# Tuning a nanobody against VPS35 homolog B

The target is VPS35 homolog B from Pentapetalae.

Target sequence: MVVASNADLGSKPPSSALSVRFQTVETLSNISAPELALQLFLQCAEAANDCDLEPVAYVFFTQAFILYEEEISDSRAQITAIHLIIETLQRMHVFGVENRDTLTHKATRYSAKLLKKPDQ

Starting nanobody, numbered sequentially along the chain: QVQLQESGGGLVQAGGSLRLSCAASGRTFSIILVGWFRQAPGTEREFVAAIRWSDGSTYYADSVKGRFTISIDKAKNTVYLQMNSLKPEDTAVYYCAAIVRISRIRLFNYWGQGTQVTVSS

Every structure and outcome here is a computed prediction, and none has been confirmed by experiment.

## S57G + Y59L

On a budget that covers only improved binders, does S57G + Y59L qualify? It doesn't; predicted binding falls sharply. In the binder's CDR2, Y59 rests on target L53 and P55, while S57 has no steady partner. The mutant cannot be placed reliably on the target. Losing the aromatic ring or loosening the loop with glycine could be responsible.

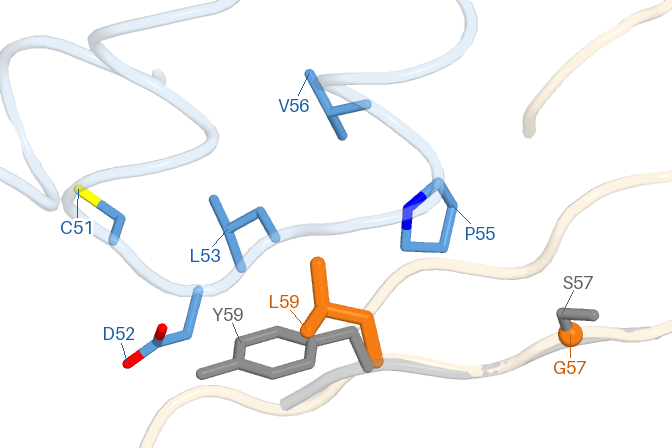
Y59L and S57G, with old side chains in gray, new ones in orange, and target residues including L53 and P55 in blue. Throughout, dashed lines are the polar contacts of just the one model drawn; a bond that most other predictions lack is treated as absent in the text.

## L33I + F108S

Should L33I + F108S go into affinity maturation? Yes; it is predicted to boost binding. Binder L33 touches only target V56, whereas I33 also reaches F22, P55 and V59, suggesting a better fit to this nonpolar patch. Binder S108 stays against target E26 and adds a hydrogen bond that phenylalanine's ring cannot make. Either may help, and both carry forward into the template, the best design so far.

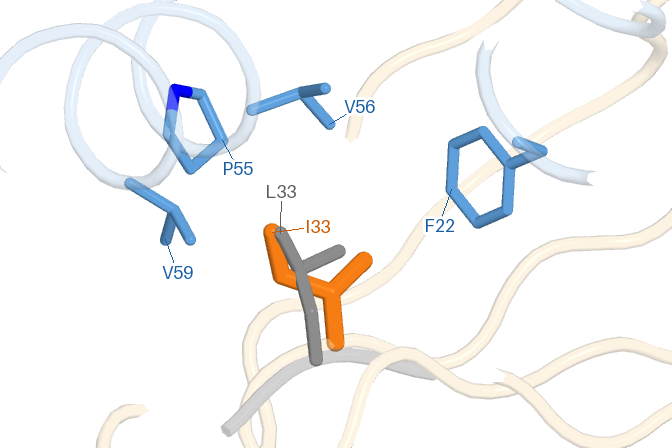
L33I beside target F22, P55, V56 and V59.

## R52W + I105K

Does R52W + I105K leave binding unchanged? No, predicted binding drops steeply. In the template, binder R52 lies on target P55, and binder I105 meets target I66, E70 and E71 while its backbone hydrogen-bonds to Q63. Lysine might seem suited to those glutamates, but the mutant has no dependable docked structure to show which substitution hurts.

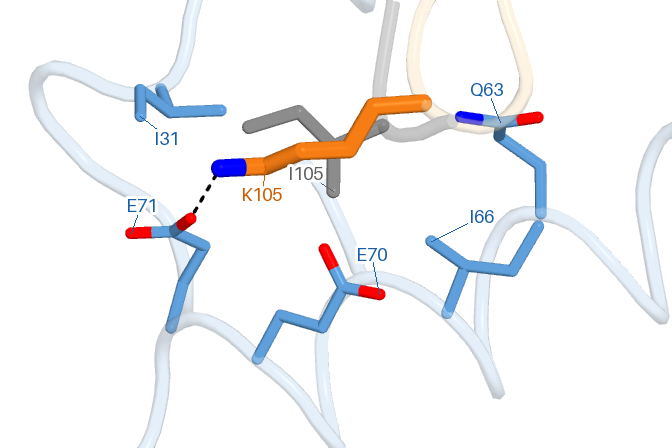
I105K near target Q63, I66, E70 and E71.

## R52I + A97Y

How does R52I + A97Y change affinity? It is expected to lower it greatly. Binder position 52 keeps target P55, and binder Y97 retains alanine's contact with target F22 while adding a hydrogen bond to its backbone. Elsewhere, binder F47, R104 and L107 lose target L18, I66 and V25, respectively. The large tyrosine may be wedging the surfaces apart.

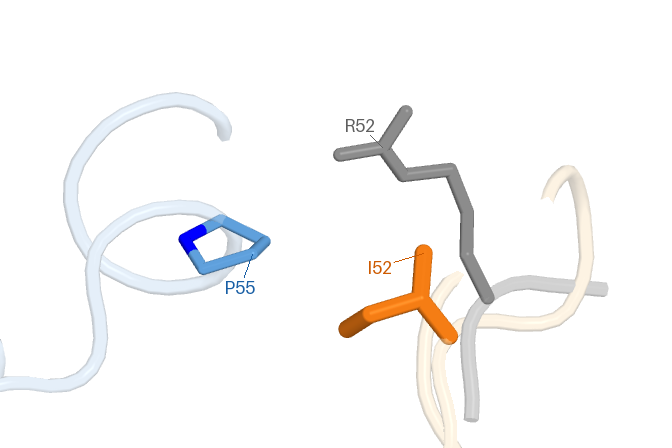
R52I next to target P55.

## S108W + N109Y

Which binds more tightly, S108W + N109Y or the template? The template, by prediction. Binder W108 touches target E26 without serine's hydrogen bond. Binder N109 hydrogen-bonds to the target backbone at F22 and E26 and contacts Q23 and V25, whereas Y109 merely leans on F22. Losing these polar links may outweigh the packing gained nearby.

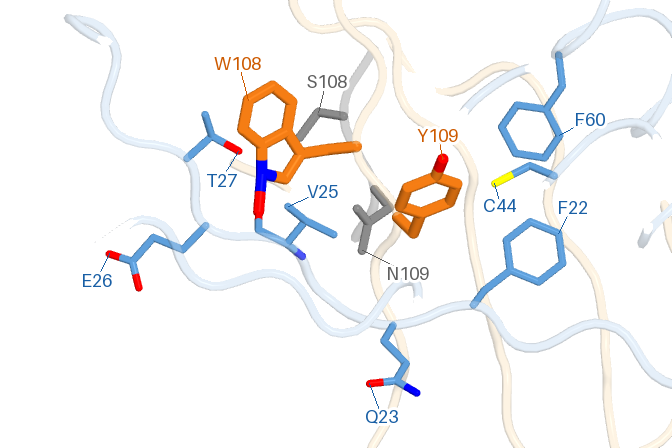
N109Y and S108W with target residues including F22, Q23, V25 and E26.

## I32D + I105W

If only improvements are affordable, does I32D + I105W make the cut? It doesn't; modelled binding is far weaker. Binder position 32 still meets target V59, but now sets a charge against a nonpolar side chain. Binder W105 spreads onto target S29, I31 and L67, yet loses the backbone hydrogen bond to Q63, and the nanobody shifts. Either change could be costly.

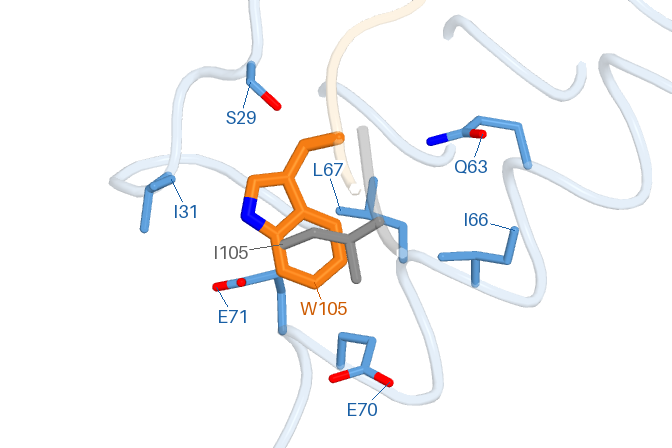
I105W among target S29, I31, Q63, I66, L67, E70 and E71.

## I99L + R106K

Does I99L + R106K belong in the maturation round? Yes; computed binding improves. Binder L99 keeps target F22, V25 and F60 and adds V59, while binder L107 also gains target F60. Binder K106 holds the hydrogen bond to target N30 but drops arginine's bond to the S29 backbone. Leucine's shape may suit this hydrophobic patch better, though the effects cannot be separated. Both substitutions join the template.

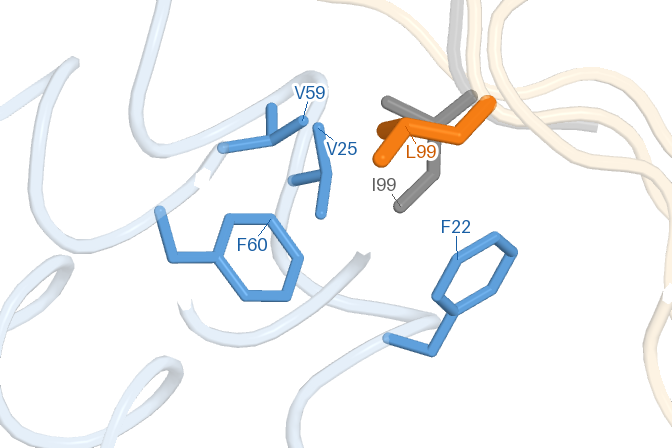
I99L against target F22, V25, V59 and F60.

## L99D + R104K

Is binding unaffected by L99D + R104K? No, it is predicted to plunge, and no trustworthy complex emerges. Binder L99 sits among target F22, V25, V59 and F60, where burying a carboxylate is probably expensive. Binder R104 forms salt bridges with target E69 and E70, and lysine keeps its charge but not its geometry.

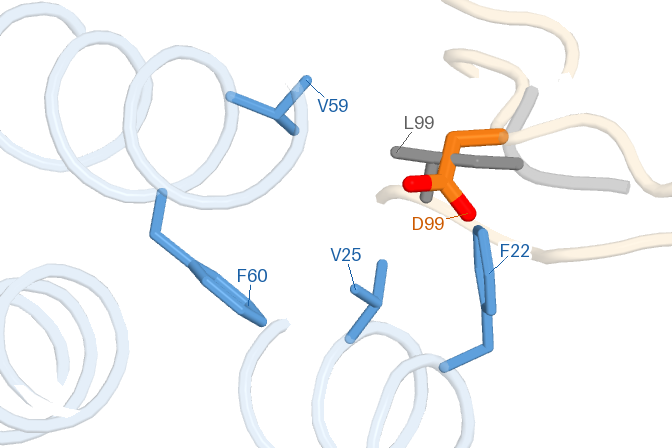
L99D with target F22, V25, V59 and F60.

## A97L + S108W

What does A97L + S108W do to affinity? It raises it, according to the prediction. Binder L97 offers target F22 a larger nonpolar side chain than alanine. Binder W108 hydrogen-bonds to target E26, as serine does, and also lies across E26, S29 and N30. The earlier setback with S108W may therefore reflect N109Y or the different template. Both substitutions are kept.

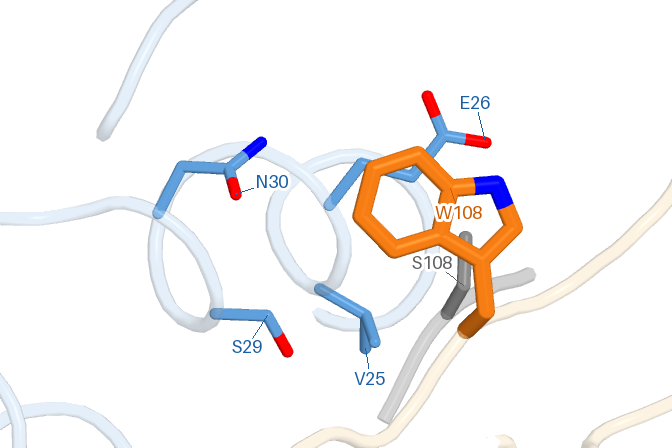
S108W alongside target V25, E26, S29 and N30.

## Y59G + I102L

Between Y59G + I102L and the template, which holds the target more tightly? The mutant is predicted to. Binder G59 gives up tyrosine's packing on target L53 and P55 and only grazes L53. However, binder S57 now rests on target P55, and binder R52 hydrogen-bonds to that proline's backbone, so removing the ring may let CDR2 settle closer. Binder position 102 has no stable contact before or after. Both substitutions carry forward.

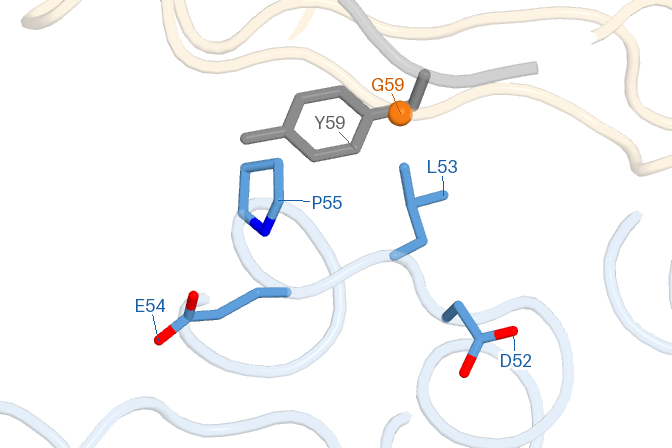
Y59G near target D52, L53, E54 and P55.

## A50L + R52Y

With funds only for better binders, is A50L + R52Y worth making? No; predicted binding declines. Binder position 50 trades target L53 for F22. Binder Y52 stays on target P55 but lacks arginine's hydrogen bond to its backbone, and binder I33 and S57 lose P55 altogether. A looser hold around this proline is a plausible cause.

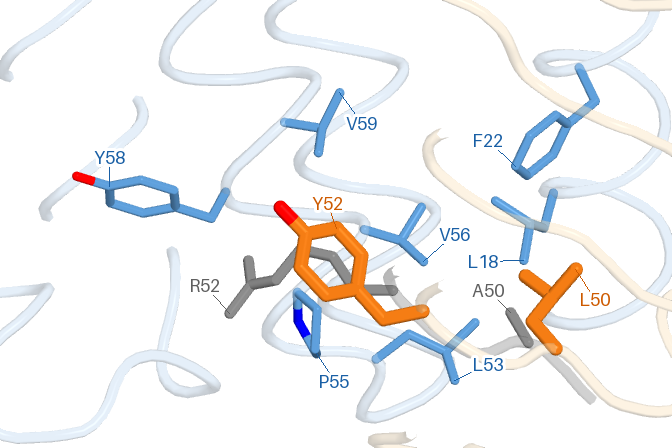
R52Y and A50L with target residues including F22, L53 and P55.

## L97W + I105Y

Should L97W + I105Y advance to maturation? No; it severely undermines modelled binding. Binder W97 still touches target F22, but binder L99 loses that contact, perhaps through crowding. Binder Y105 gains target I66 and a hydrogen bond to E71, while giving up the backbone bond to Q63. Tryptophan at this position loses the same bond.

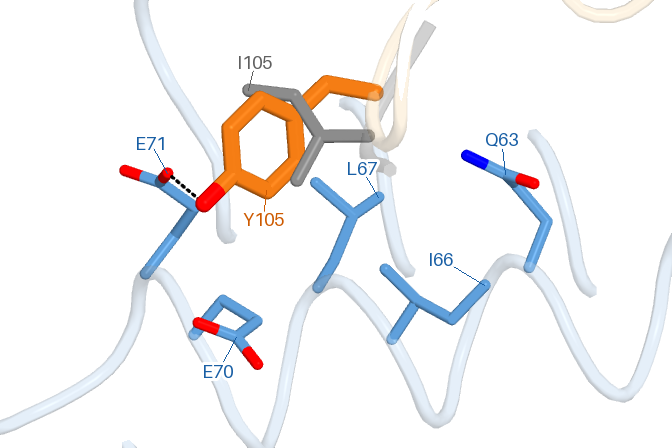
I105Y beside target Q63, I66, L67, E70 and E71.

## K106R + L107T

Does binding stay the same with K106R + L107T? No, the prediction is much weaker binding. Binder T107 retains the backbone hydrogen bond to target S29 but loses leucine's packing on F41, F60 and Q63. Binder R106 swaps a hydrogen bond with target N30 for one with the S29 backbone. The likelier culprit is threonine, which seems too short and polar to replace leucine against those rings.

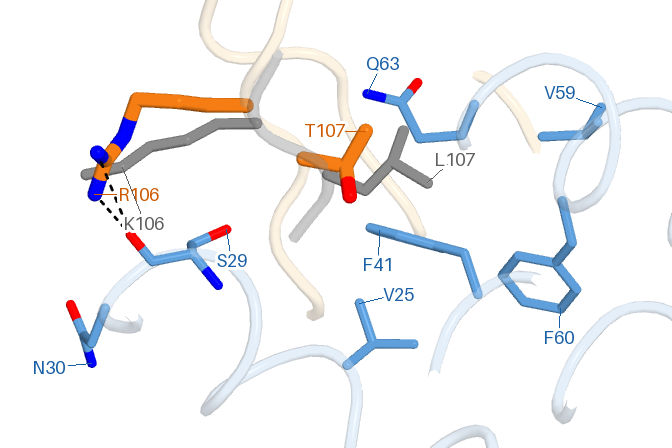
L107T and K106R with target residues including S29, N30, F41, F60 and Q63.

## S57D + L99D

How does affinity respond to S57D + L99D? It is expected to fall a long way. Binder D57 remains on target P55 but sits near the like-charged E54. Binder D99 keeps target F22 and loses V25 and F60. Charge repulsion and lost hydrophobic packing may both contribute.

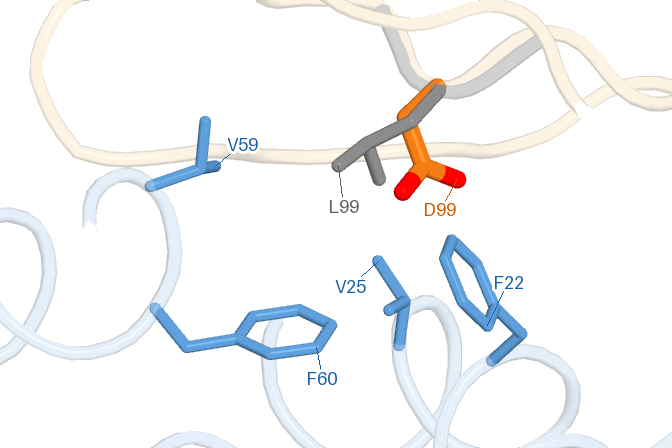
L99D amid target F22, V25, V59 and F60.

## I33T + S57F

Which is the tighter binder, I33T + S57F or the template? The prediction favors the template. Binder I33 covers target P55, V56 and V59, whereas the smaller, more polar threonine just brushes V56. Binder F57 stays on target P55, but binder R52 loses its hydrogen bond there. Thinner packing on this patch may explain the decline.

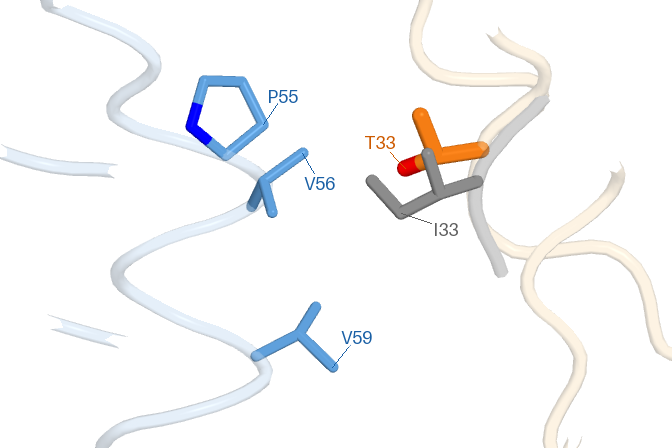
I33T next to target P55, V56 and V59.

## L97I + K106R

Does L97I + K106R earn a place in a budget reserved for gains? It doesn't; predicted binding is about flat, so the template stays. Binder I97 keeps target F22, and binder R106 keeps target S29 and the hydrogen bond to N30. These conservative swaps appear tolerated, although binder W108 slips off target S29 and N30. That also points to L107T as the problem in K106R + L107T.

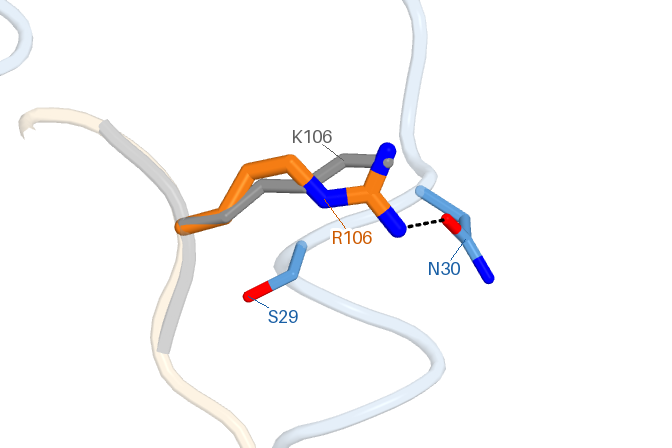
K106R beside target S29 and N30.

## G59Y + L97A

Should maturation include G59Y + L97A? No; restoring these starting residues greatly weakens computed binding. Binder Y59 again rests on target L53 and P55, but binder R52 loses its hydrogen bond to the P55 backbone. Binder A97 still meets target F22, with less surface to offer. At least one of the binder's G59 and L97 appears to matter.

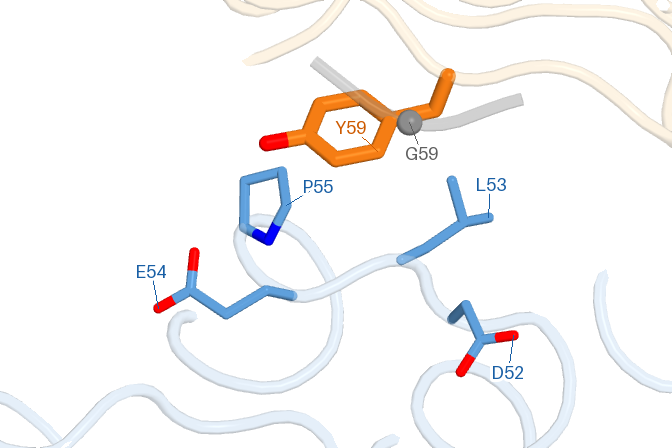
G59Y with target D52, L53, E54 and P55.

## What the predictions favor

The best design carries L33I + Y59G + A97L + I99L + I102L + R106K + F108W. It is predicted to bind far better than the starting nanobody, with a confidently modelled interface.

Final sequence: QVQLQESGGGLVQAGGSLRLSCAASGRTFSIIIVGWFRQAPGTEREFVAAIRWSDGSTGYADSVKGRFTISIDKAKNTVYLQMNSLKPEDTAVYYCLALVRLSRIKLWNYWGQGTQVTVSS

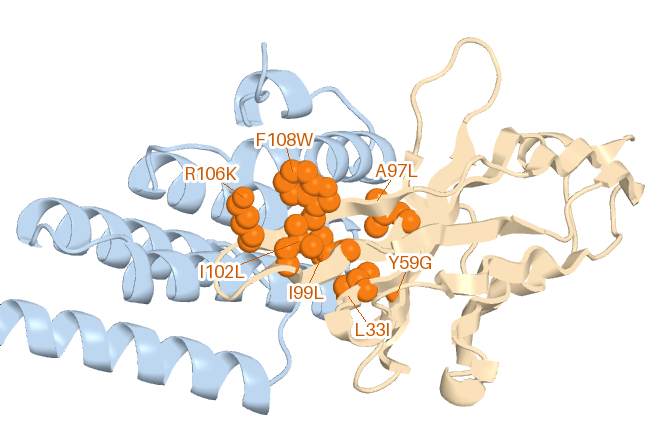
The final complex, with the target in pale blue, the binder in pale orange and side chains that differ from the start as orange spheres.

The predictions favor medium-sized aliphatic side chains against the target's hydrophobic helical face. Binder I33 covers target P55, V56 and V59, and leucine or isoleucine at binder 97 meets target F22. Binder L99 sits on target F22, V25 and F60, and binder L107 on target F41 and F60. The binder's framework residues F37 and F47 extend this surface to target L18, S19 and L53.

Polar contacts surround that core. Binder R104 pairs with target E69 and E70, and binder E44 with target K12. Binder R101 and the backbone of I105 hydrogen-bond to target Q63. Lysine or arginine at binder 106 serves target N30, binder W108 bonds to target E26, and binder N109 bonds to the backbone of target F22. In CDR2, the favored arrangement has glycine at binder 59, with R52 and S57 against target P55.

The predictions disfavor mutants with aspartate at binder 32, 57 or 99, threonine at 33 or 107, or large aromatics at 52, 97, 105 or 109. Because substitutions come in pairs, these individual preferences remain inferences.